Designing a minibinder against the UPF0235 protein ENV69_02225

The target is ENV69_02225, a bacterial protein of the UPF0235 family. Its sequence is: MYIENKDGEAILNIRVIPNAPFNCIKEISGDRLKIKIKAVPEDKRANMELINYLAETFNTKKNNIEIIKGLKSREKTIKIKGVNYNIILQKIKEALL

The site spans loop, strand and helix residues, mixing hydrophobic side chains with charged ones. The starting binder is a helical minibinder of 87 residues: HRPLTEEERRRLRRERARLMRQLERYLRRVRRLERIRRRMRRALAGSDPAALAAVDQAFIAGRIILRPPMHRLMDAIERLDRELAAQ

Predicted starting complex, target first:
């Protein structure tokens, strides 16, 4: 399951696809949410771009987006603090329309 | 399987630039819709829930129209990038 509810907060299991023309939640594939992240001038900044994109998408602060597993992997686990699980789920469903 | 000529590479780069300009126009439209949605929801805070739902429905309708052409452009640009990188 690409999303889990832990104490009212969302845990996302994602796969990052880098070097896309723009950031998007692309599709659900297996147990992971596939997220495309645009090219950045410095590849070391890819996690920052992901965090910025997710914060904007979920209308929350960057500090509320935490990579809890897979910091250096394309397969990551993200904890989203301070926003209710159902709100996150609804915004993902909207993005996939 | 043969390497691209200099002329072929320039043509692909021009096509890529053209597709990127089209994509940027779509991206600007999406960003504007999102700004309008946020502004209207803020202005309607505390109003009838039906008014808020109407705002969200309008945004969703716009996104449904814009998403397919944006993703087709994304896929096309990615194909061009793979061709250019194969050399």
């Amino acid at each position: 399951m690409y999303i889990e509810n832990k104490d009212g907060e969302a845990i996302l299991n994602i796969r990052v696809i880098p070097n896309a023309p723009f950031n998007c939640i692309k599709e659900i594939s297996g147990d992971r949410l596939k997220i495309k992240i645009k090219a950045v001038p410095e590849d070391k900044r890819a996690n920052m771009e992901l965090i910025n994109y997710l914060a904007e998408t979920f209308n929350t602060k960057k500090n509320n987006i935490e990579i809890i597993k897979g910091l250096k992997s394309r397969e990551k686990t993200i904890k989203i603090k301070g926003v209710n699980y159902n709100i996150i789920l609804q915004k993902i469903k909207e993005a996939l329309l | 399987h043969r390497p691209l000529t200099e002329e072929e590479r320039r043509r692909l780069r021009r096509e890529r630039a053209r597709l990127m300009r089209q994509l940027e126009r779509y991206l600007r439209r999406v960003r504007r819709l999102e700004r309008i949605r946020r502004r209207m929801r803020r202005a309607l805070a505390g109003s009838d829930p039906a008014a808020l739902a109407a705002v969200d429905q309008a945004f969703i309708a716009g996104r449904i129209i814009l998403r397919p052409p944006m993703h087709r452009l994304m896929d096309a640009i990615e194909r061009l990038d793979r061709e250019l990188a194969a050399q």

All structures and binding effects here are predicted by computation, not measured in a laboratory. Each step makes a substitution in the working design, meaning the best binder so far, and is compared with it.

How would you rate H71D: does it help, hurt, or make no difference?

Prediction: It is about neutral and is not kept. On the binder's second helix, H71 rests against target K26 and hydrogen-bonds to it. Aspartate forms a salt bridge with that lysine, but binder D75 loses its own and binder R67 ends up near the lysine's like charge, so gains and losses may cancel.

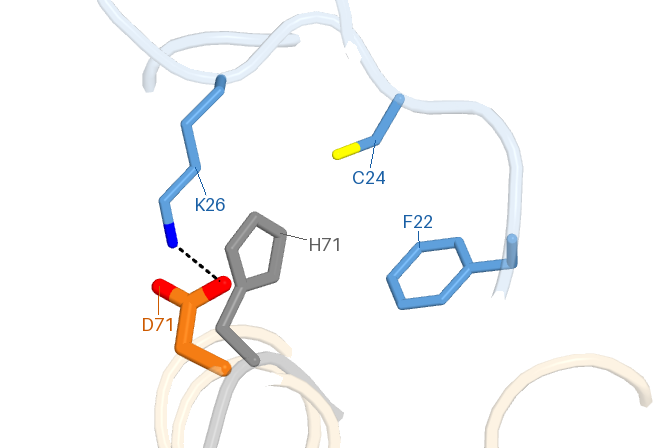
H71D with target F22, C24 and K26, showing the old side chain in gray, the new one in orange and target residues in blue. Here and below, any dashes link polar atoms that lie close in one sampled model; the text goes by what most predictions agree on, which may be fewer bonds.

Does the R63Q variant bind more tightly or more loosely than the working design?

Prediction: Neither; it binds about as well, and R63 stays. This second-helix arginine only grazes target E94 and A95, so little seems lost when glutamine makes no lasting contact.

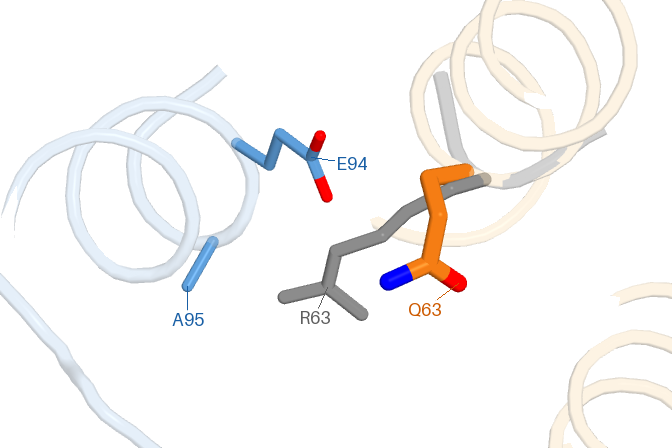
R63Q with target E94 and A95.

Does the E78F variant hold on to the target more tightly?

Prediction: Seemingly not; its grip loosens greatly. E78, late in the binder's second helix, lies against target P21 and forms a salt bridge with target K36. Phenylalanine cannot supply that charge, a plausible cause, although the variant cannot be placed reliably on the target.

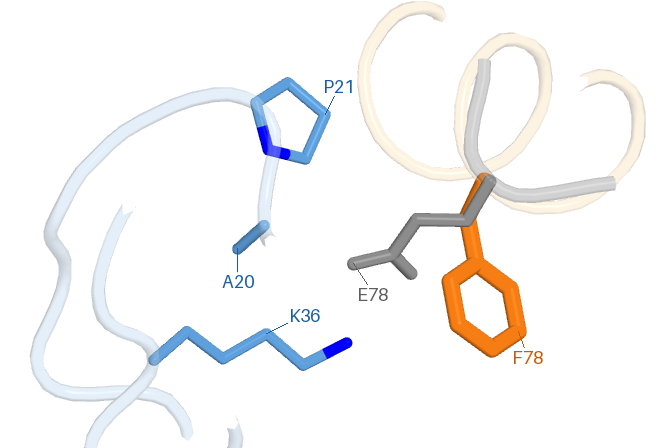
E78F laid onto the earlier design's pose, with target A20, P21 and K36.

What does M74F do to binding?

Prediction: It impairs binding severely. M74, on the binder's second helix, nestles among target P21, F22, C24, K26 and K36. The variant's position is uncertain, but a rigid ring may be too bulky for a space that flexible methionine can adapt to.

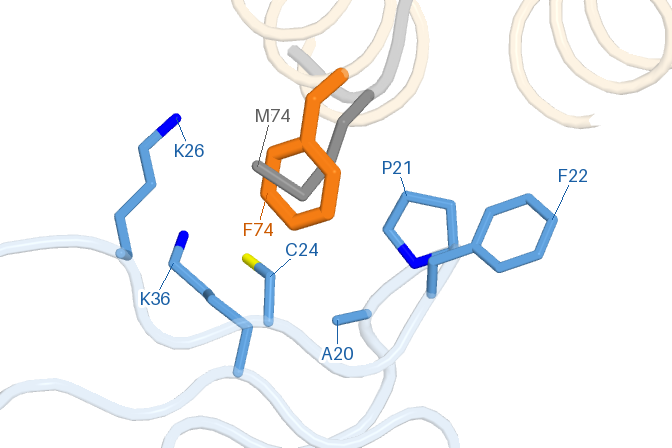
M74F with target P21, F22, C24, K26 and K36.

Is M74E helpful, harmful, or neutral?

Prediction: Very harmful. No dependable arrangement of the complex emerges. Glutamate would put a charge where methionine meets target P21, F22 and C24, and the cost of shedding its water may outweigh any attraction to the nearby lysines.

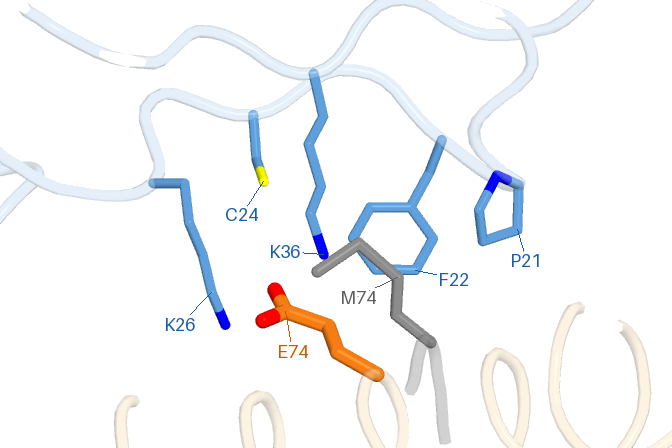
M74E with target P21, F22, C24, K26 and K36.

Could you tell me whether M70Y makes binding tighter or looser?

Prediction: Much looser. Binder M70, also on the second helix, leans on target F22. The larger, stiffer tyrosine may not fit there, though the modelled complex is too uncertain to show its contacts.

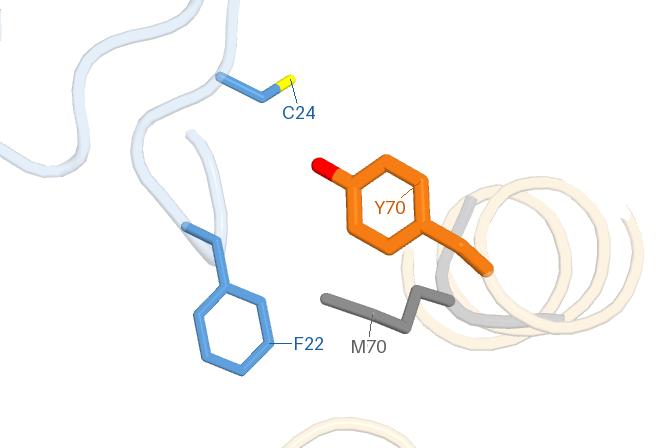
M70Y with target F22 and C24.

Does E78P give the binder a firmer hold?

Prediction: Seemingly not; the hold is far weaker. Proline still touches target P21 but loses the salt bridge to target K36, and new contacts from binder L23 to target P21 and binder R67 to target L96 do not compensate. Both replacements of E78 remove its charge, which suggests the bridge matters, and proline may also distort the helix.

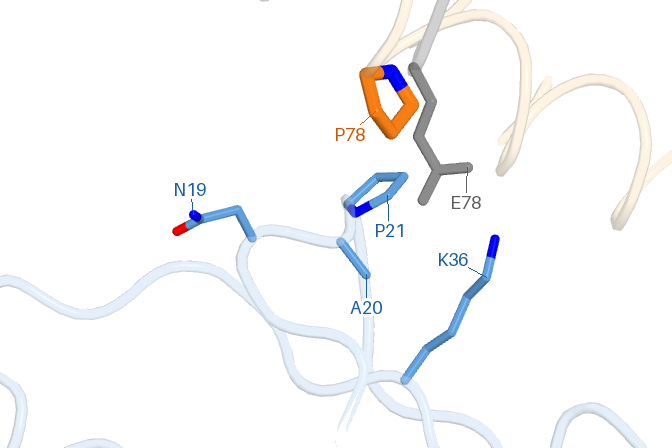
E78P with target N19, A20, P21 and K36.

Can you explain what R67L does to binding?

Prediction: It impairs binding, so the starting binder remains the working design. From the second helix, R67 hydrogen-bonds to the backbone of target I25, K26 and A95, linking two separate stretches of the chain. Leucine's side chain cannot make such bonds and only brushes target A95 and L97, which probably explains the loss.

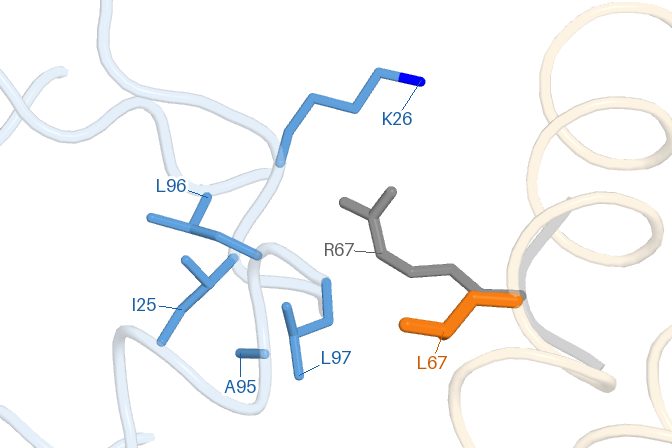
R67L with target I25, K26, A95 and L97.

How does M74G rate: helpful, harmful, or neutral?

Prediction: Helpful, and it enters the working design. Glycine gives up methionine's broad packing and scarcely reaches target P21 and F22, but binder L23 now meets target P21, and binder D75 forms a salt bridge with target K36. Taken with the phenylalanine and glutamate results, this suggests a cramped spot where removing the side chain lets its neighbours settle against the target.

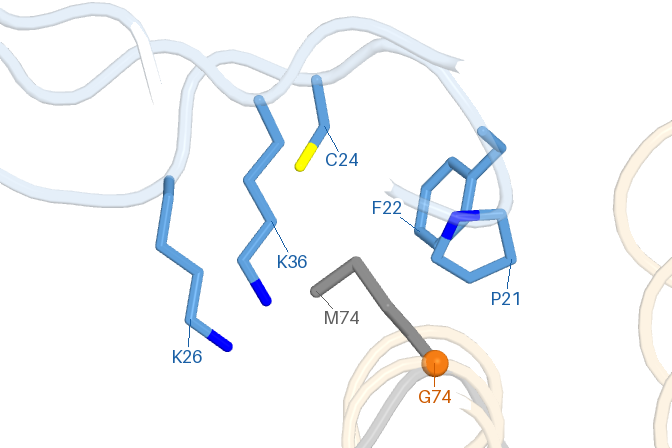
M74G with target P21, F22, C24, K26 and K36.

Does the R37I variant bind more tightly or more loosely than this working design?

Prediction: More loosely, so R37 stays. This first-helix arginine forms a salt bridge with target E94, while the short, uncharged isoleucine finds no stable partner. Binder I60 also shifts from target E94 to L97, so the loss likely comes from letting go of that glutamate.

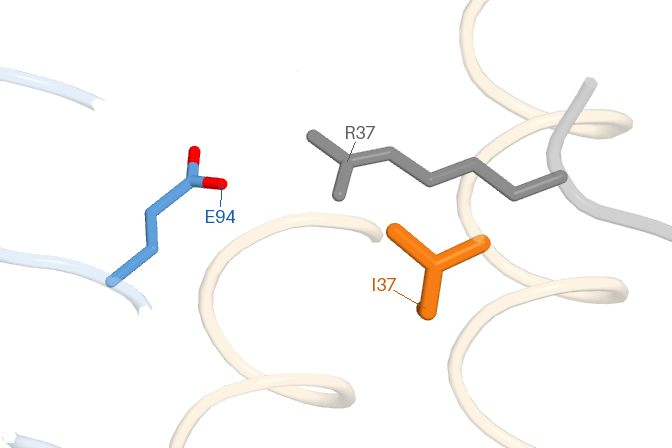
R37I with target E94.

Does the I60V variant grip the target more tightly?

Prediction: Seemingly not; its grip stays similar, and I60 is retained. On the second helix, isoleucine sits against target E94. Valine keeps that contact and adds target L97, so either branched hydrophobic side chain appears to serve.

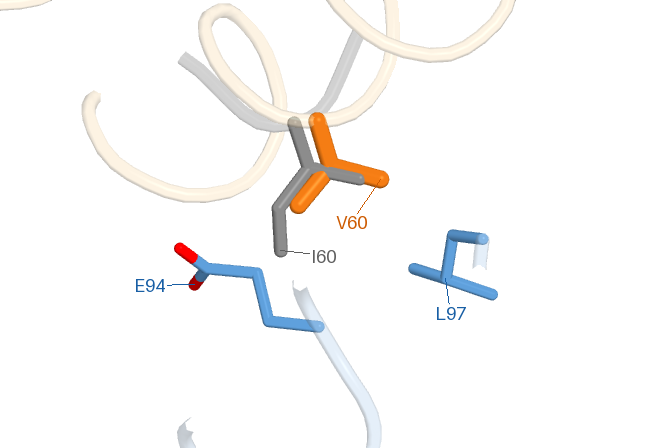
I60V with target E94 and L97.

What effect does H71M have on binding?

Prediction: It enhances binding and joins M74G in the working design. Histidine lies against target C24 and K26, with a hydrogen bond to the lysine. Methionine loses the bond but keeps both packing partners, and its flexible, nonpolar chain may better suit the cysteine and the lysine's hydrocarbon stem. The gain comes despite binder E34 now lying near the like charge of target E56.

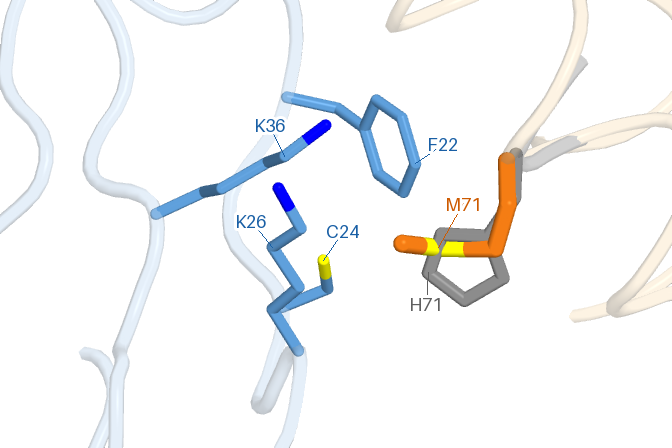
H71M with target F22, C24, K26 and K36.

Does I36T help, hurt, or do neither?

Prediction: Neither, and it is not carried forward. At this first-helix position, isoleucine and threonine both lack a persistent target contact, which probably explains why the added polarity matters little.

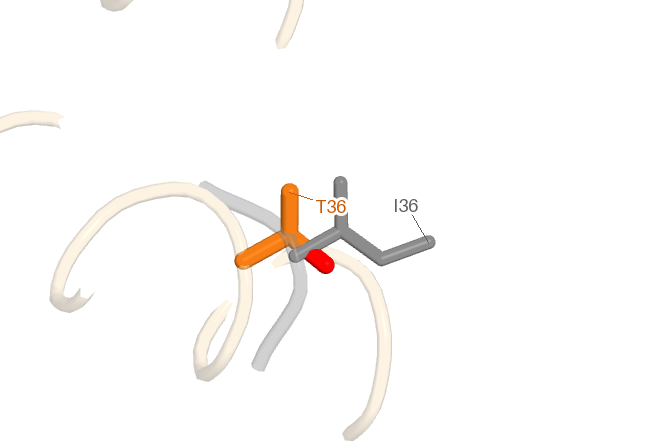
I36T, with no target residue close enough to be drawn.

Would you expect tighter or looser binding from E34M?

Prediction: Neither; binding is about the same, and E34 stays. Methionine removes the first-helix negative charge near target E56 but makes no regular contact of its own. Any repulsion between the two glutamates therefore seems mild.

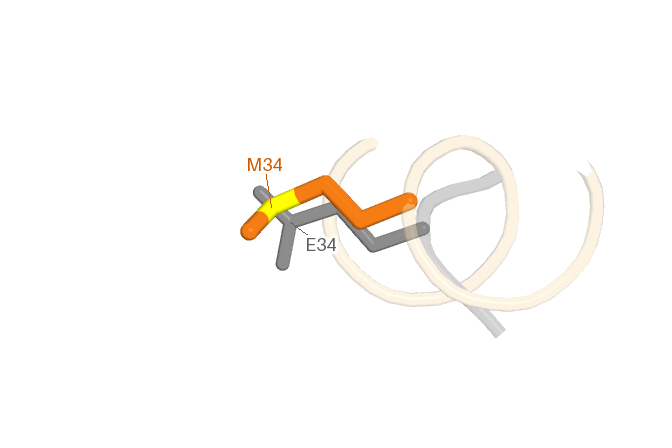
E34M, with no target residue near enough to be shown.

Does the M70E variant hold the target more firmly?

Prediction: Seemingly not; its hold weakens sharply. Glutamate hardly meets target F22, where methionine packs. Binder L23 also loses target P21, and binder R63 loses a hydrogen bond it now makes to the backbone of target A95. A charge probably suits the aromatic ring poorly, and a new salt bridge from binder E34 to target K91 does not make up for it.

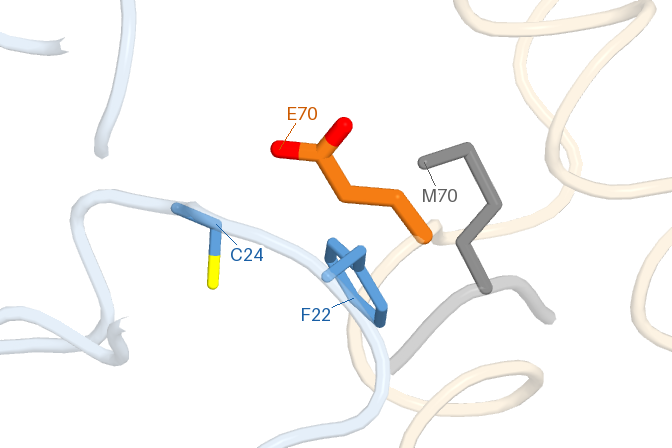
M70E with target F22 and C24.

What does M70Y do to binding with G74 and M71 in the binder?

Prediction: It impairs binding, plainly though less drastically than before, and M70 stays. Tyrosine lies against target F22 as methionine does, and binder I60 gains contact with target L97. These contacts do not explain the loss.

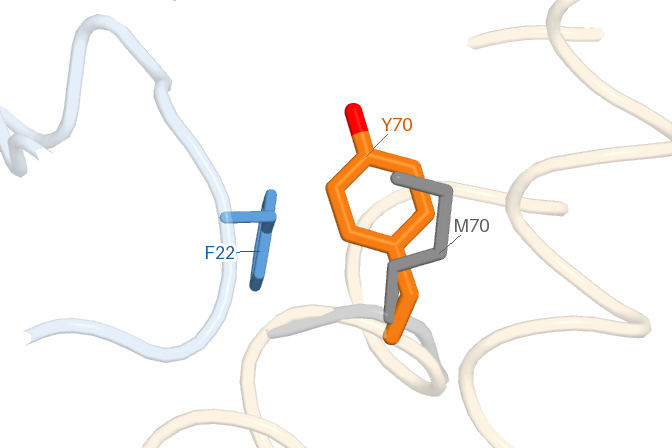
M70Y with target F22.

Would you call F59Y helpful, harmful, or neutral?

Prediction: Neutral, so F59 remains. Either ring at this second-helix position only skims target E94, and the added hydroxyl appears to find nothing useful to do.

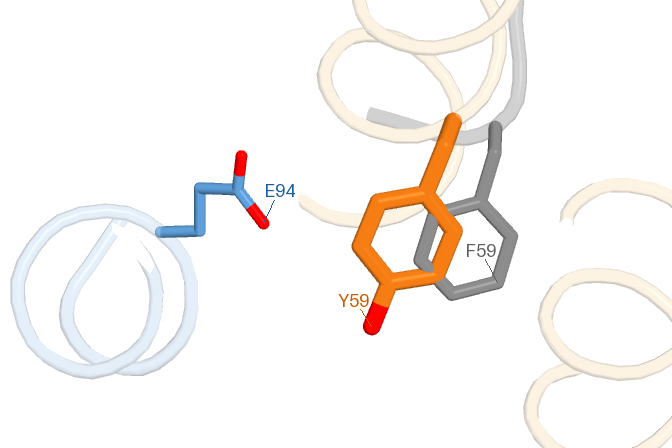
F59Y with target E94.

Is the I64F variant a tighter or a looser binder than the working design?

Prediction: Neither; it binds about as well and is not adopted. Isoleucine on the second helix rests on target L97, which phenylalanine only grazes. A new hydrogen bond from binder R63 to the backbone of target E94 may offset the lost packing.

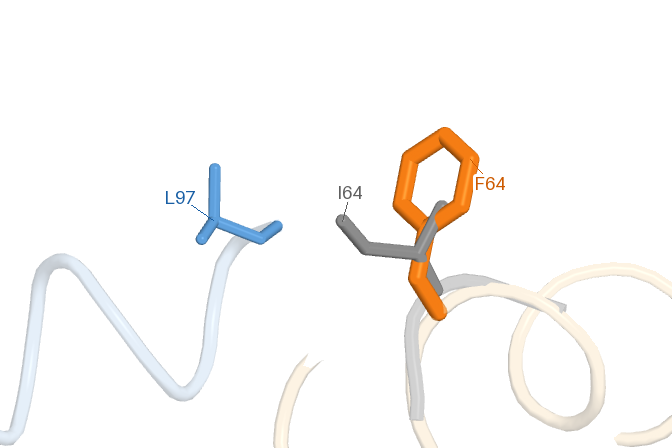
I64F with target L97.

Does M71R tighten the binder's grip?

Prediction: Seemingly not; the grip is far looser. Methionine's packing against target C24 and K26 gives way to a positive charge beside that lysine, while binder L23 loses target P21 and binder R63 its bond to target A95. Repulsion is a likely cause, since histidine, aspartate and methionine are all accommodated here.

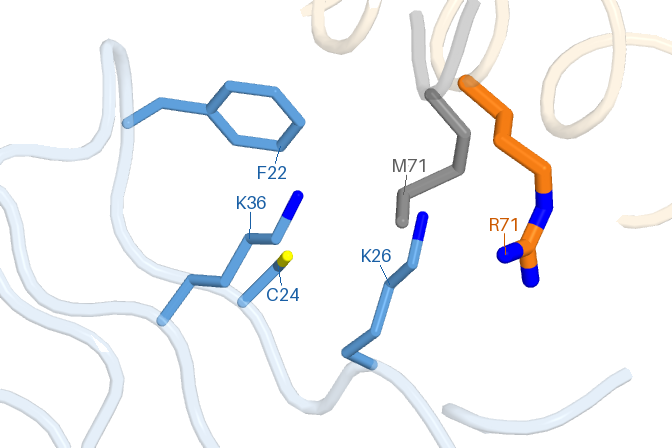
M71R with target F22, C24, K26 and K36.

The best design overall is M74G+H71M, predicted to bind far better than the start, with a confidently modelled interface. Its sequence is: HRPLTEEERRRLRRERARLMRQLERYLRRVRRLERIRRRMRRALAGSDPAALAAVDQAFIAGRIILRPPMMRLGDAIERLDRELAAQ

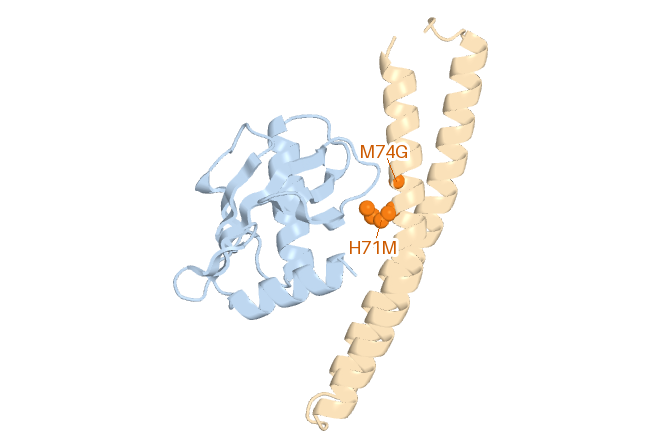
The whole final complex, with the target in pale blue, the binder in pale orange and the M74G+H71M positions as orange spheres.

What, then, does this target want from a binder? The predictions favor nonpolar cover for target P21 and F22, supplied by binder L23, L27, M70 and I77. They prefer methionine at binder position 71, against target C24 and K26, and glycine at position 74, even though methionine there touches more of the target. Around this patch they favor binder R67 for hydrogen bonds to the target backbone, binder R37 opposite target E94, and acidic binder D75 and E78 opposite target K36. Binder I60 and I64 add packing near the end of the target chain and tolerate the hydrophobic replacements tried.

On the binder, the predictions argue against phenylalanine or glutamate at 74, tyrosine or glutamate at 70, a positive charge at 71, and trading R37, R67 or E78 for a nonpolar residue. The substitutions tried at positions 34, 36, 59 and 63 make little predicted difference.